Side-chain recognition between a minibinder and CsgF

The surface that the binder covered on CsgF, a curli production assembly/transport component from Flavobacteriales, comprised one face of a helix, neighbouring strands and a stretch near the amino terminus. All structures and binding effects described here were predicted by computation, and none was measured.

Target sequence: MKTSGIIVFLLTVSFFSAQNIKIQIADLPKDRVEGYNQSFFCLVGALKKSDKNQASRLISDQLKADNSDLLIQNLSGGISFERKMKMHQTGTIEIDGVMYPAVQYKYEADSSVSPTDIITVVFQNDGKIKKIIPYYSK

Starting minibinder, 89 residues: MPEIKFRVKKGEKVEEAKSLDELEELVKKAIGEDAEAEAFRGGNRYLLPLNEKYIKEAKALLALFSKMKKKGKPTLEEIFRAMVNFLFQ

This is the structural model for those sequences.
């Protein structure tokens, strides 16, 4: 702790940022949403088949650079492939002062008003996945 | 609510933890060993960094978040969700 104060501060800021990401619910252009959904469900298909190369092509270079092998393994472990997912809500998320499109996905069989297993996906303009938030927190 | 478990596995030997403090102790014992740290929520499985620093920082950050939100202690669900979300940064 004492010997790594700068490193501890940077990790603390990162955990704080991950906890405070909030979606601003909004309609997005239909053609954009179709592309975003295609990107996410192609990623799910690639993960189900253990196709790391295709999965890597669907995520942003930034996300790949940070820890791609562990990330892809944990994405696969965090998705119930036997349960069908569908789009739940769309909106925007601010990351480092920049607004990005985001889509929330839920399992189709979850009929609750406030599903707890919502996967929130942040996209770039080119349709690649910038960030995945497995457990959205209001 | 889905059941939350943490485990540290070394070969066929499995030790479970039901708290972040217990997980930290298991991780300390396993550093330098051929072992895996895991978190489960229902049918979902996540590999955690086998890293004492990661666990300590998660505890510190969640205590800070609980204080800022005036909730008192974070629940196991809140701890789990923050730890997993951080893995996807």
């Amino acid at each position: 702790m004492k010997t790594s104060g700068i490193i501890v501060f940077l990790l603390t800021v990162s955990f704080f940022s991950a906890q405070n990401i909030k979606i601003q619910i909004a309609d997005l252009p239909k053609d954009r949403v179709e592309g975003y959904n295609q990107s996410f469900f192609c990623l799910v298909g690639a993960l189900k088949k253990s196709d790391k190369n295709q999965a890597s092509r669907l995520i942003s270079d930034q996300l790949k650079a940070d820890n791609s092998d562990l990330l892809i393994q944990n994405l696969s472990g965090g998705i119930s492939f036997e349960r069908k997912m569908k789009m739940h809500q769309t909106g925007t998320i601010e990351i480092d002062g920049v607004m990005y499109p985001a889509v929330q996905y839920k399992y189709e069989a979850d009929s609750s008003v406030s599903p707890t297993d919502i996967i929130t996906v942040v996209f770039q303009n080119d349709g690649k996945i910038k960030k995945i938030i497995p457990y959205y927190s209001k | 609510m889905p059941e939350i478990k943490f485990r540290v596995k070394k070969g066929e030997k499995v030790e479970e933890a039901k708290s972040l403090d217990e997980l930290e102790e298991l991780v300390k014992k396993a550093i330098g060993e051929d072992a895996e740290a895991e978190a489960f929520r229902g049918g979902n499985r996540y590999l955690l960094p086998l890293n004492e620093k990661y666990i300590k920082e998660a505890k510190a950050l969640l205590a800070l978040f609980s204080k800022m939100k005036k909730k008192g202690k974070p629940t196991l669900e809140e701890i789990f969700r923050a730890m997993v979300n951080f893995l996807f940064q």

Each trial altered the running best, and its substitutions were carried forward only where stated.

In the first trial, swapping in V84P+F86M left a far weaker predicted binder. In the binder's third helix, Val84 had rested against target Pro134 and Tyr135, and Phe86 against target Ser14 and Phe15. The variant could not be placed reliably. Proline may have distorted the helix, although the two substitutions were not separated.

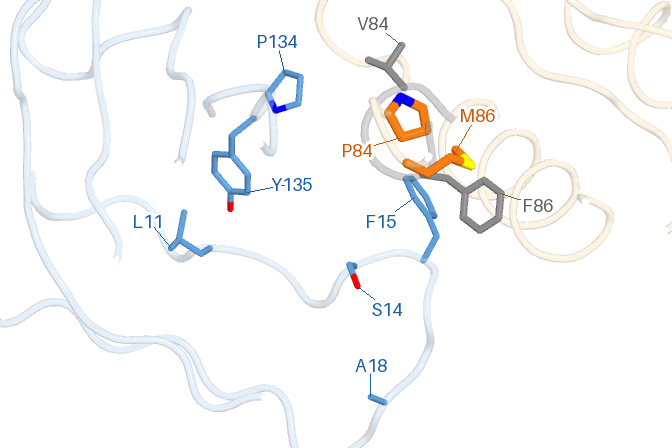
V84P+F86M is shown near target Ser14, Phe15, Pro134 and Tyr135, with old side chains gray, new ones orange and target residues blue. These views use one predicted model apiece and draw its polar contacts as dashes; the description keeps to bonds found in a majority of the models.

The F86H+Q89M variant's affinity was estimated to be lower than that of the running best. Binder His86 only grazed target Gln19, while Met89 kept the glutamine's contact with target Ala18 in a shifted pose. The smaller, more polar histidine was probably a poor partner for target Phe15.

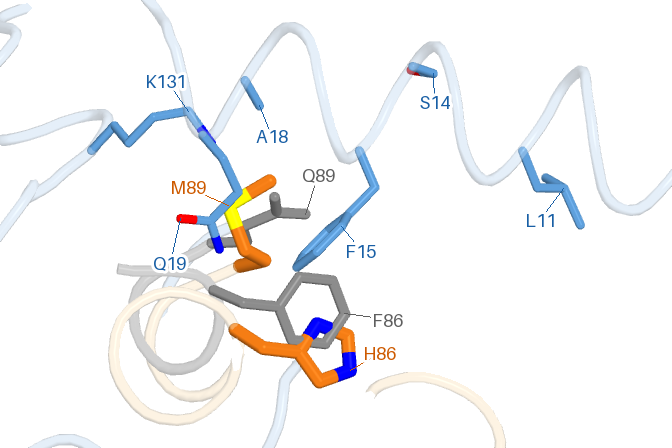
F86H+Q89M is shown with target Ser14, Phe15, Ala18 and Gln19.

The E57I+F88L variant was expected to bind far more weakly. Binder Glu57 had touched target Leu11, and binder Phe88 had nestled among target Leu71, Asn74, Leu75, Ile132 and Pro134. No dependable binding arrangement emerged. Leucine may have underfilled this largely hydrophobic site, though E57I could also have contributed.

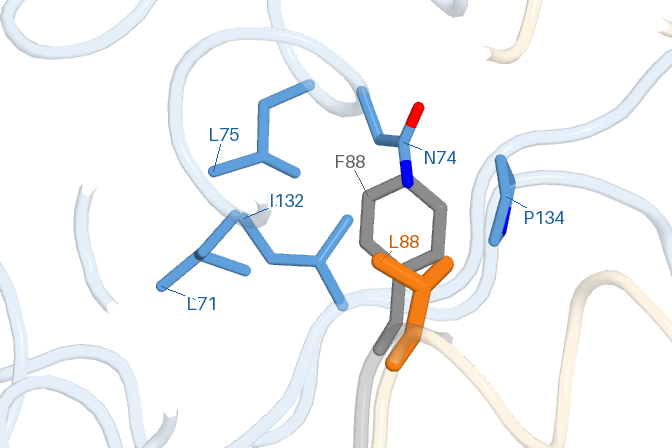
F88L is shown among target Leu71, Asn74, Leu75, Ile132 and Pro134.

Next came Y54I+F86N, which greatly hurt predicted binding. Both original binder rings had lain against target Phe15. Their removal plausibly stripped away aromatic packing, but the variant's position was too uncertain to confirm this.

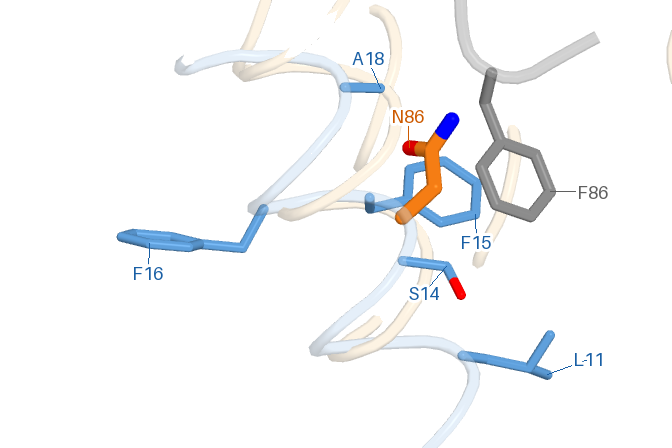
F86N is overlaid on the earlier pose beside target Ser14, Phe15 and Phe16.

Introducing N44K gave a much weaker binder in the prediction. Asn44, on the binder's fourth strand, had hydrogen-bonded to the backbone of target Gly77 and fitted against Gly78. With lysine, no convincing complex formed. A short amide probably suited this close approach to the backbone better than a long, charged chain.

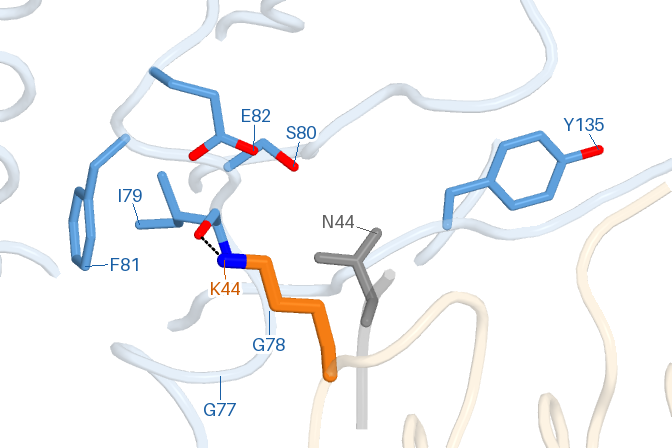
N44K is shown beside target Gly77, Gly78, Ile79 and Ser80.

The affinity of L47V+E57K was estimated to be far below that of the running best. Binder Leu47 had leaned on target Leu70 and Gln73, with a backbone hydrogen bond to target Asn74. Valine's shorter reach or the charge reversal at binder position 57 might have been responsible, but there was no trustworthy pose to inspect.

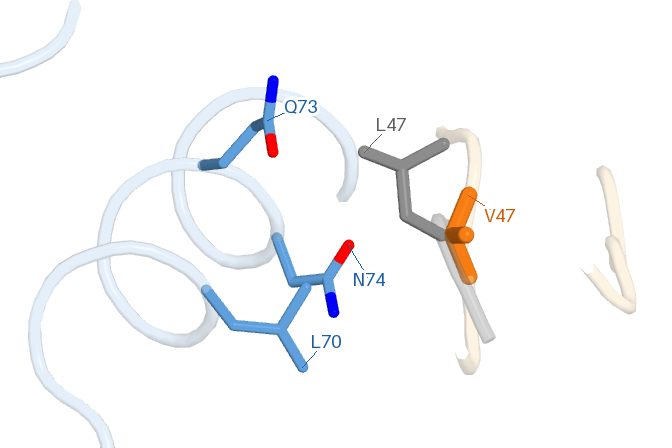
L47V is overlaid on the earlier pose with target Leu70, Gln73 and Asn74.

The M1E variant was expected to bind far more tightly, and it became the running best. Neither methionine nor glutamate made steady contact with the target, so local contacts did not explain the gain. The pose shifted, bringing binder Pro49 and Tyr54 onto target Leu70 and letting binder Glu57 hydrogen-bond to target Asn67. Binder Asn85 lost its bond to the backbone of target Tyr135.

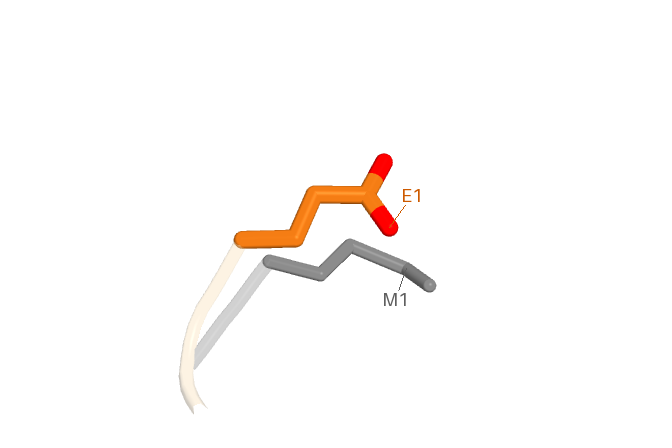
M1E is shown with no target residue close enough to be drawn.

The following trial, Y54H, sharply reduced predicted binding. Binder Tyr54 had been covering target Leu70, and the histidine variant found no well-defined position. The larger ring probably offered leucine a better nonpolar face.

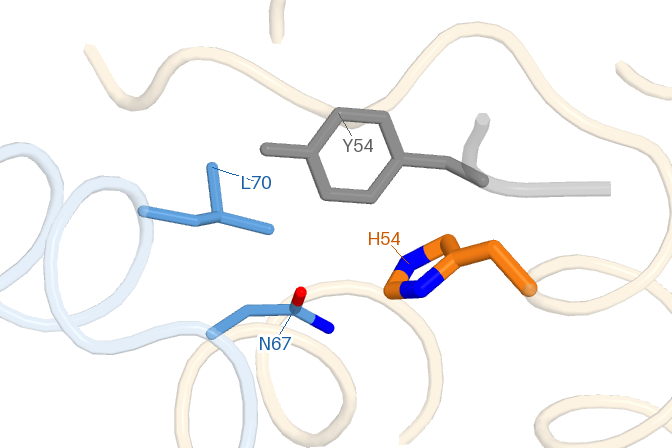
Y54H is overlaid on the earlier pose near target Asn67 and Leu70.

Swapping in R81Q+N85Q produced a stronger predicted binder, and both substitutions were kept. Binder Arg81 had packed against target Tyr135 and bonded to its backbone. Gln81 retained the packing but bonded to the backbone of target Tyr136. Binder Gln85 brushed target Tyr135, where asparagine had made no steady contact. As the pose moved, binder Arg41 and Tyr46 transferred their packing from target Tyr135 to Tyr136, with Tyr46 also hydrogen-bonding there, and binder Phe80 left Tyr135. The benefit may have come from this reseating as a whole.

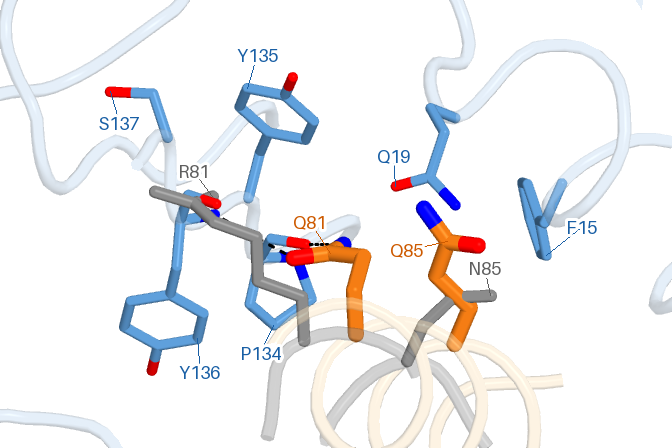
R81Q+N85Q is shown with target Pro134, Tyr135, Tyr136 and Ser137.

For N44K+E77M, estimated affinity fell far below that of the running best. The pair removed binder Asn44, bonded to target Gly77, and binder Glu77, which lay against target Lys138. The modelled complex was again unreliable. The earlier result with N44K alone suggested that lysine could account for the loss, leaving methionine's effect unknown.

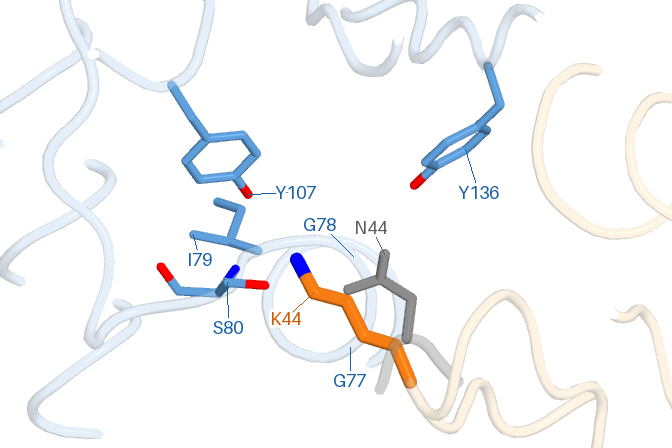
N44K is overlaid on the earlier pose near target Gly77, Gly78 and Tyr136.

The K71L+Q81L variant was expected to bind about as tightly as the running best, which stayed unchanged. Binder position 71 lost a glancing contact with target Val13. Binder Leu81 still met target Tyr135 but gave up the hydrogen bond to Tyr136. In the shifted pose, binder Tyr46 and Glu77 also parted from target Tyr136 and Lys138, respectively. These losses did not explain the even outcome.

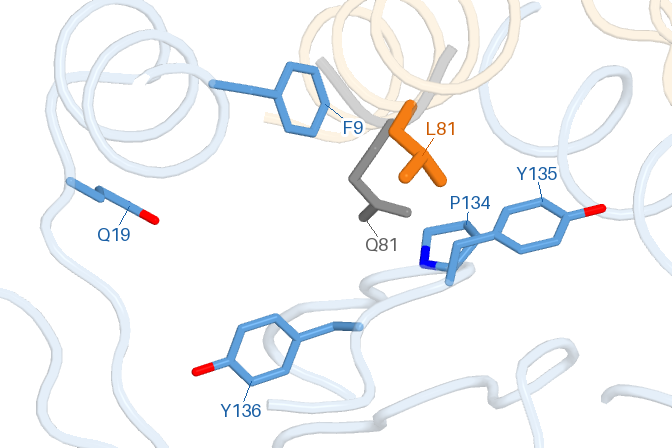
Q81L is shown beside target Pro134, Tyr135 and Tyr136.

Then came Y54F+F88H, which severely impaired predicted binding. Binder Tyr54 had contacted target Asn67 and Leu70, while binder Phe88 had occupied the site between target Leu71, Asn74, Leu75 and Pro134. The variant's placement was unresolved. Burying a polar imidazole was a plausible cost, although the missing tyrosine hydroxyl could also have mattered.

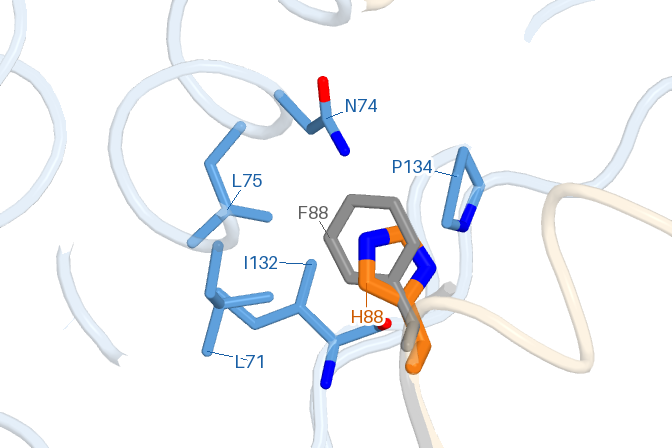
F88H is shown among target Leu71, Asn74, Leu75, Ile132 and Pro134.

Introducing P49E+L64H left a far weaker modelled binder. Binder Pro49 had sat against target Leu70, whereas Glu49 only skimmed Leu70 and Gln73. Binder His64 lost the leucine's contact with target Thr12. Binder Asn44 gained a hydrogen bond to target Tyr136, but binder Leu47, Gln81 and Val84 each lost packing. Polar replacements apparently fitted poorly at one or both sites.

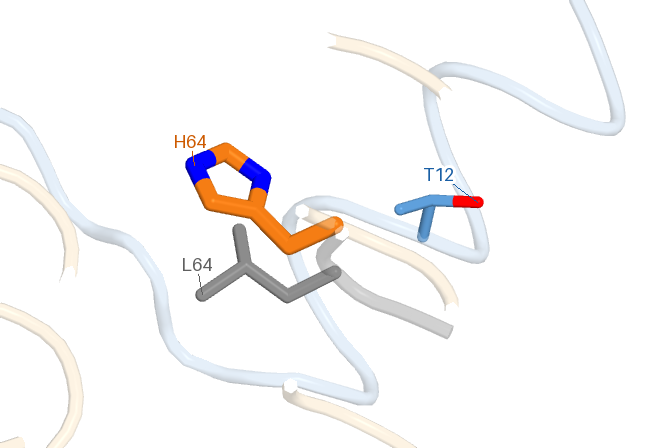
L64H is shown near target Thr12.

The E77W+Q85D variant's affinity was estimated to be higher than that of the running best, and the pair was carried forward. Where binder Glu77 had met only target Lys138, Trp77 spread along target Tyr135, Tyr136, Ser137 and Lys138 and hydrogen-bonded to the Tyr136 backbone. Binder Asp85 exchanged a faint contact with target Tyr135 for packing and a hydrogen bond with target Ser14, while binder Tyr54 lost touch with target Asn67. The broad indole, the short hydrogen-bond acceptor or both could have supplied the gain.

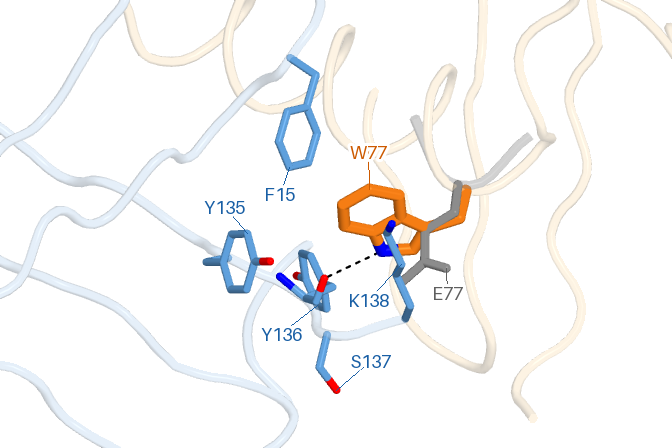
E77W is shown with target Tyr135, Tyr136, Ser137 and Lys138.

The L64G+D85N variant was expected to bind much more weakly. Glycine removed the packing of binder Leu64 against target Phe16 and may have loosened the binder's second helix. Binder Asn85 left target Ser14 to pack against Tyr135 and bond to its backbone. The pose shifted, and although binder Leu61 reached target Phe15, binder Tyr46 and Tyr54 lost target Tyr136 and Leu70, respectively.

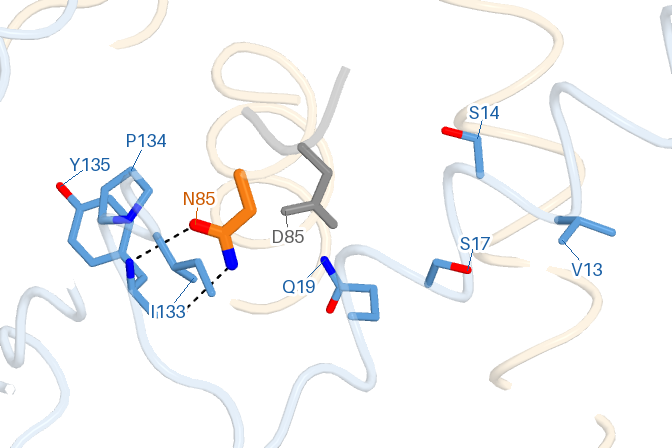
D85N is shown near target Ser14, Gln19, Pro134 and Tyr135.

The substitution K67Q made little difference to predicted binding and was not retained. Binder Lys67 had scarcely reached target Phe16, and glutamine made no steady contact, consistent with a peripheral position.

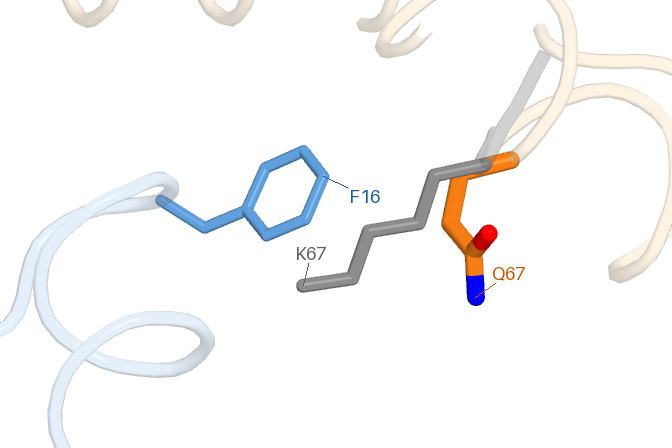
K67Q is shown near target Phe16.

The best design overall carried M1E+E77W+R81Q+N85D. It had a confidently modelled interface and was predicted to bind far better than the starting design.

Final sequence: EPEIKFRVKKGEKVEEAKSLDELEELVKKAIGEDAEAEAFRGGNRYLLPLNEKYIKEAKALLALFSKMKKKGKPTLWEIFQAMVDFLFQ

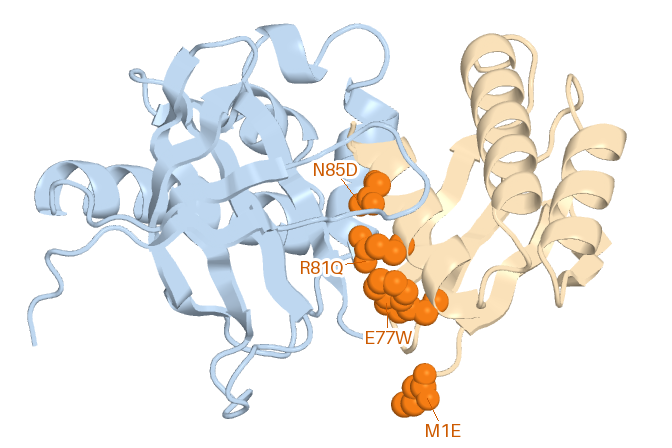
The whole final complex is shown with the target pale blue, the binder pale orange and side chains that differ from the start as orange spheres.

Along the target helix, the predictions favored a binder with a short amide at position 44 beside target Gly77 and Gly78, and tyrosine at 54 over target Leu70. Paired substitutions also supported keeping binder Leu47 and Pro49 against that leucine, and Phe88 between target Leu71, Leu75 and Pro134. Binder Arg41, salt-bridged to target Asp117, and binder Tyr46, against target Tyr136, belonged to the interface but were never varied.

Around the target's terminal strand, the favored binder offered a broad aromatic at 77, valine at 84 and glutamine at 81, where leucine appeared tolerable. Toward the target's amino terminus, it set Asp85 against Ser14 and Leu64 against Phe16. These preferences all rested on paired changes, whereas binder Glu1 was favored on its own despite making no steady contact. The predictions argued directly against lysine at binder position 44 and histidine at 54. Less directly, they discouraged proline or glycine at the helical contacts, smaller or more polar replacements for binder Phe86 and Phe88, and polar groups at binder positions 49 and 64.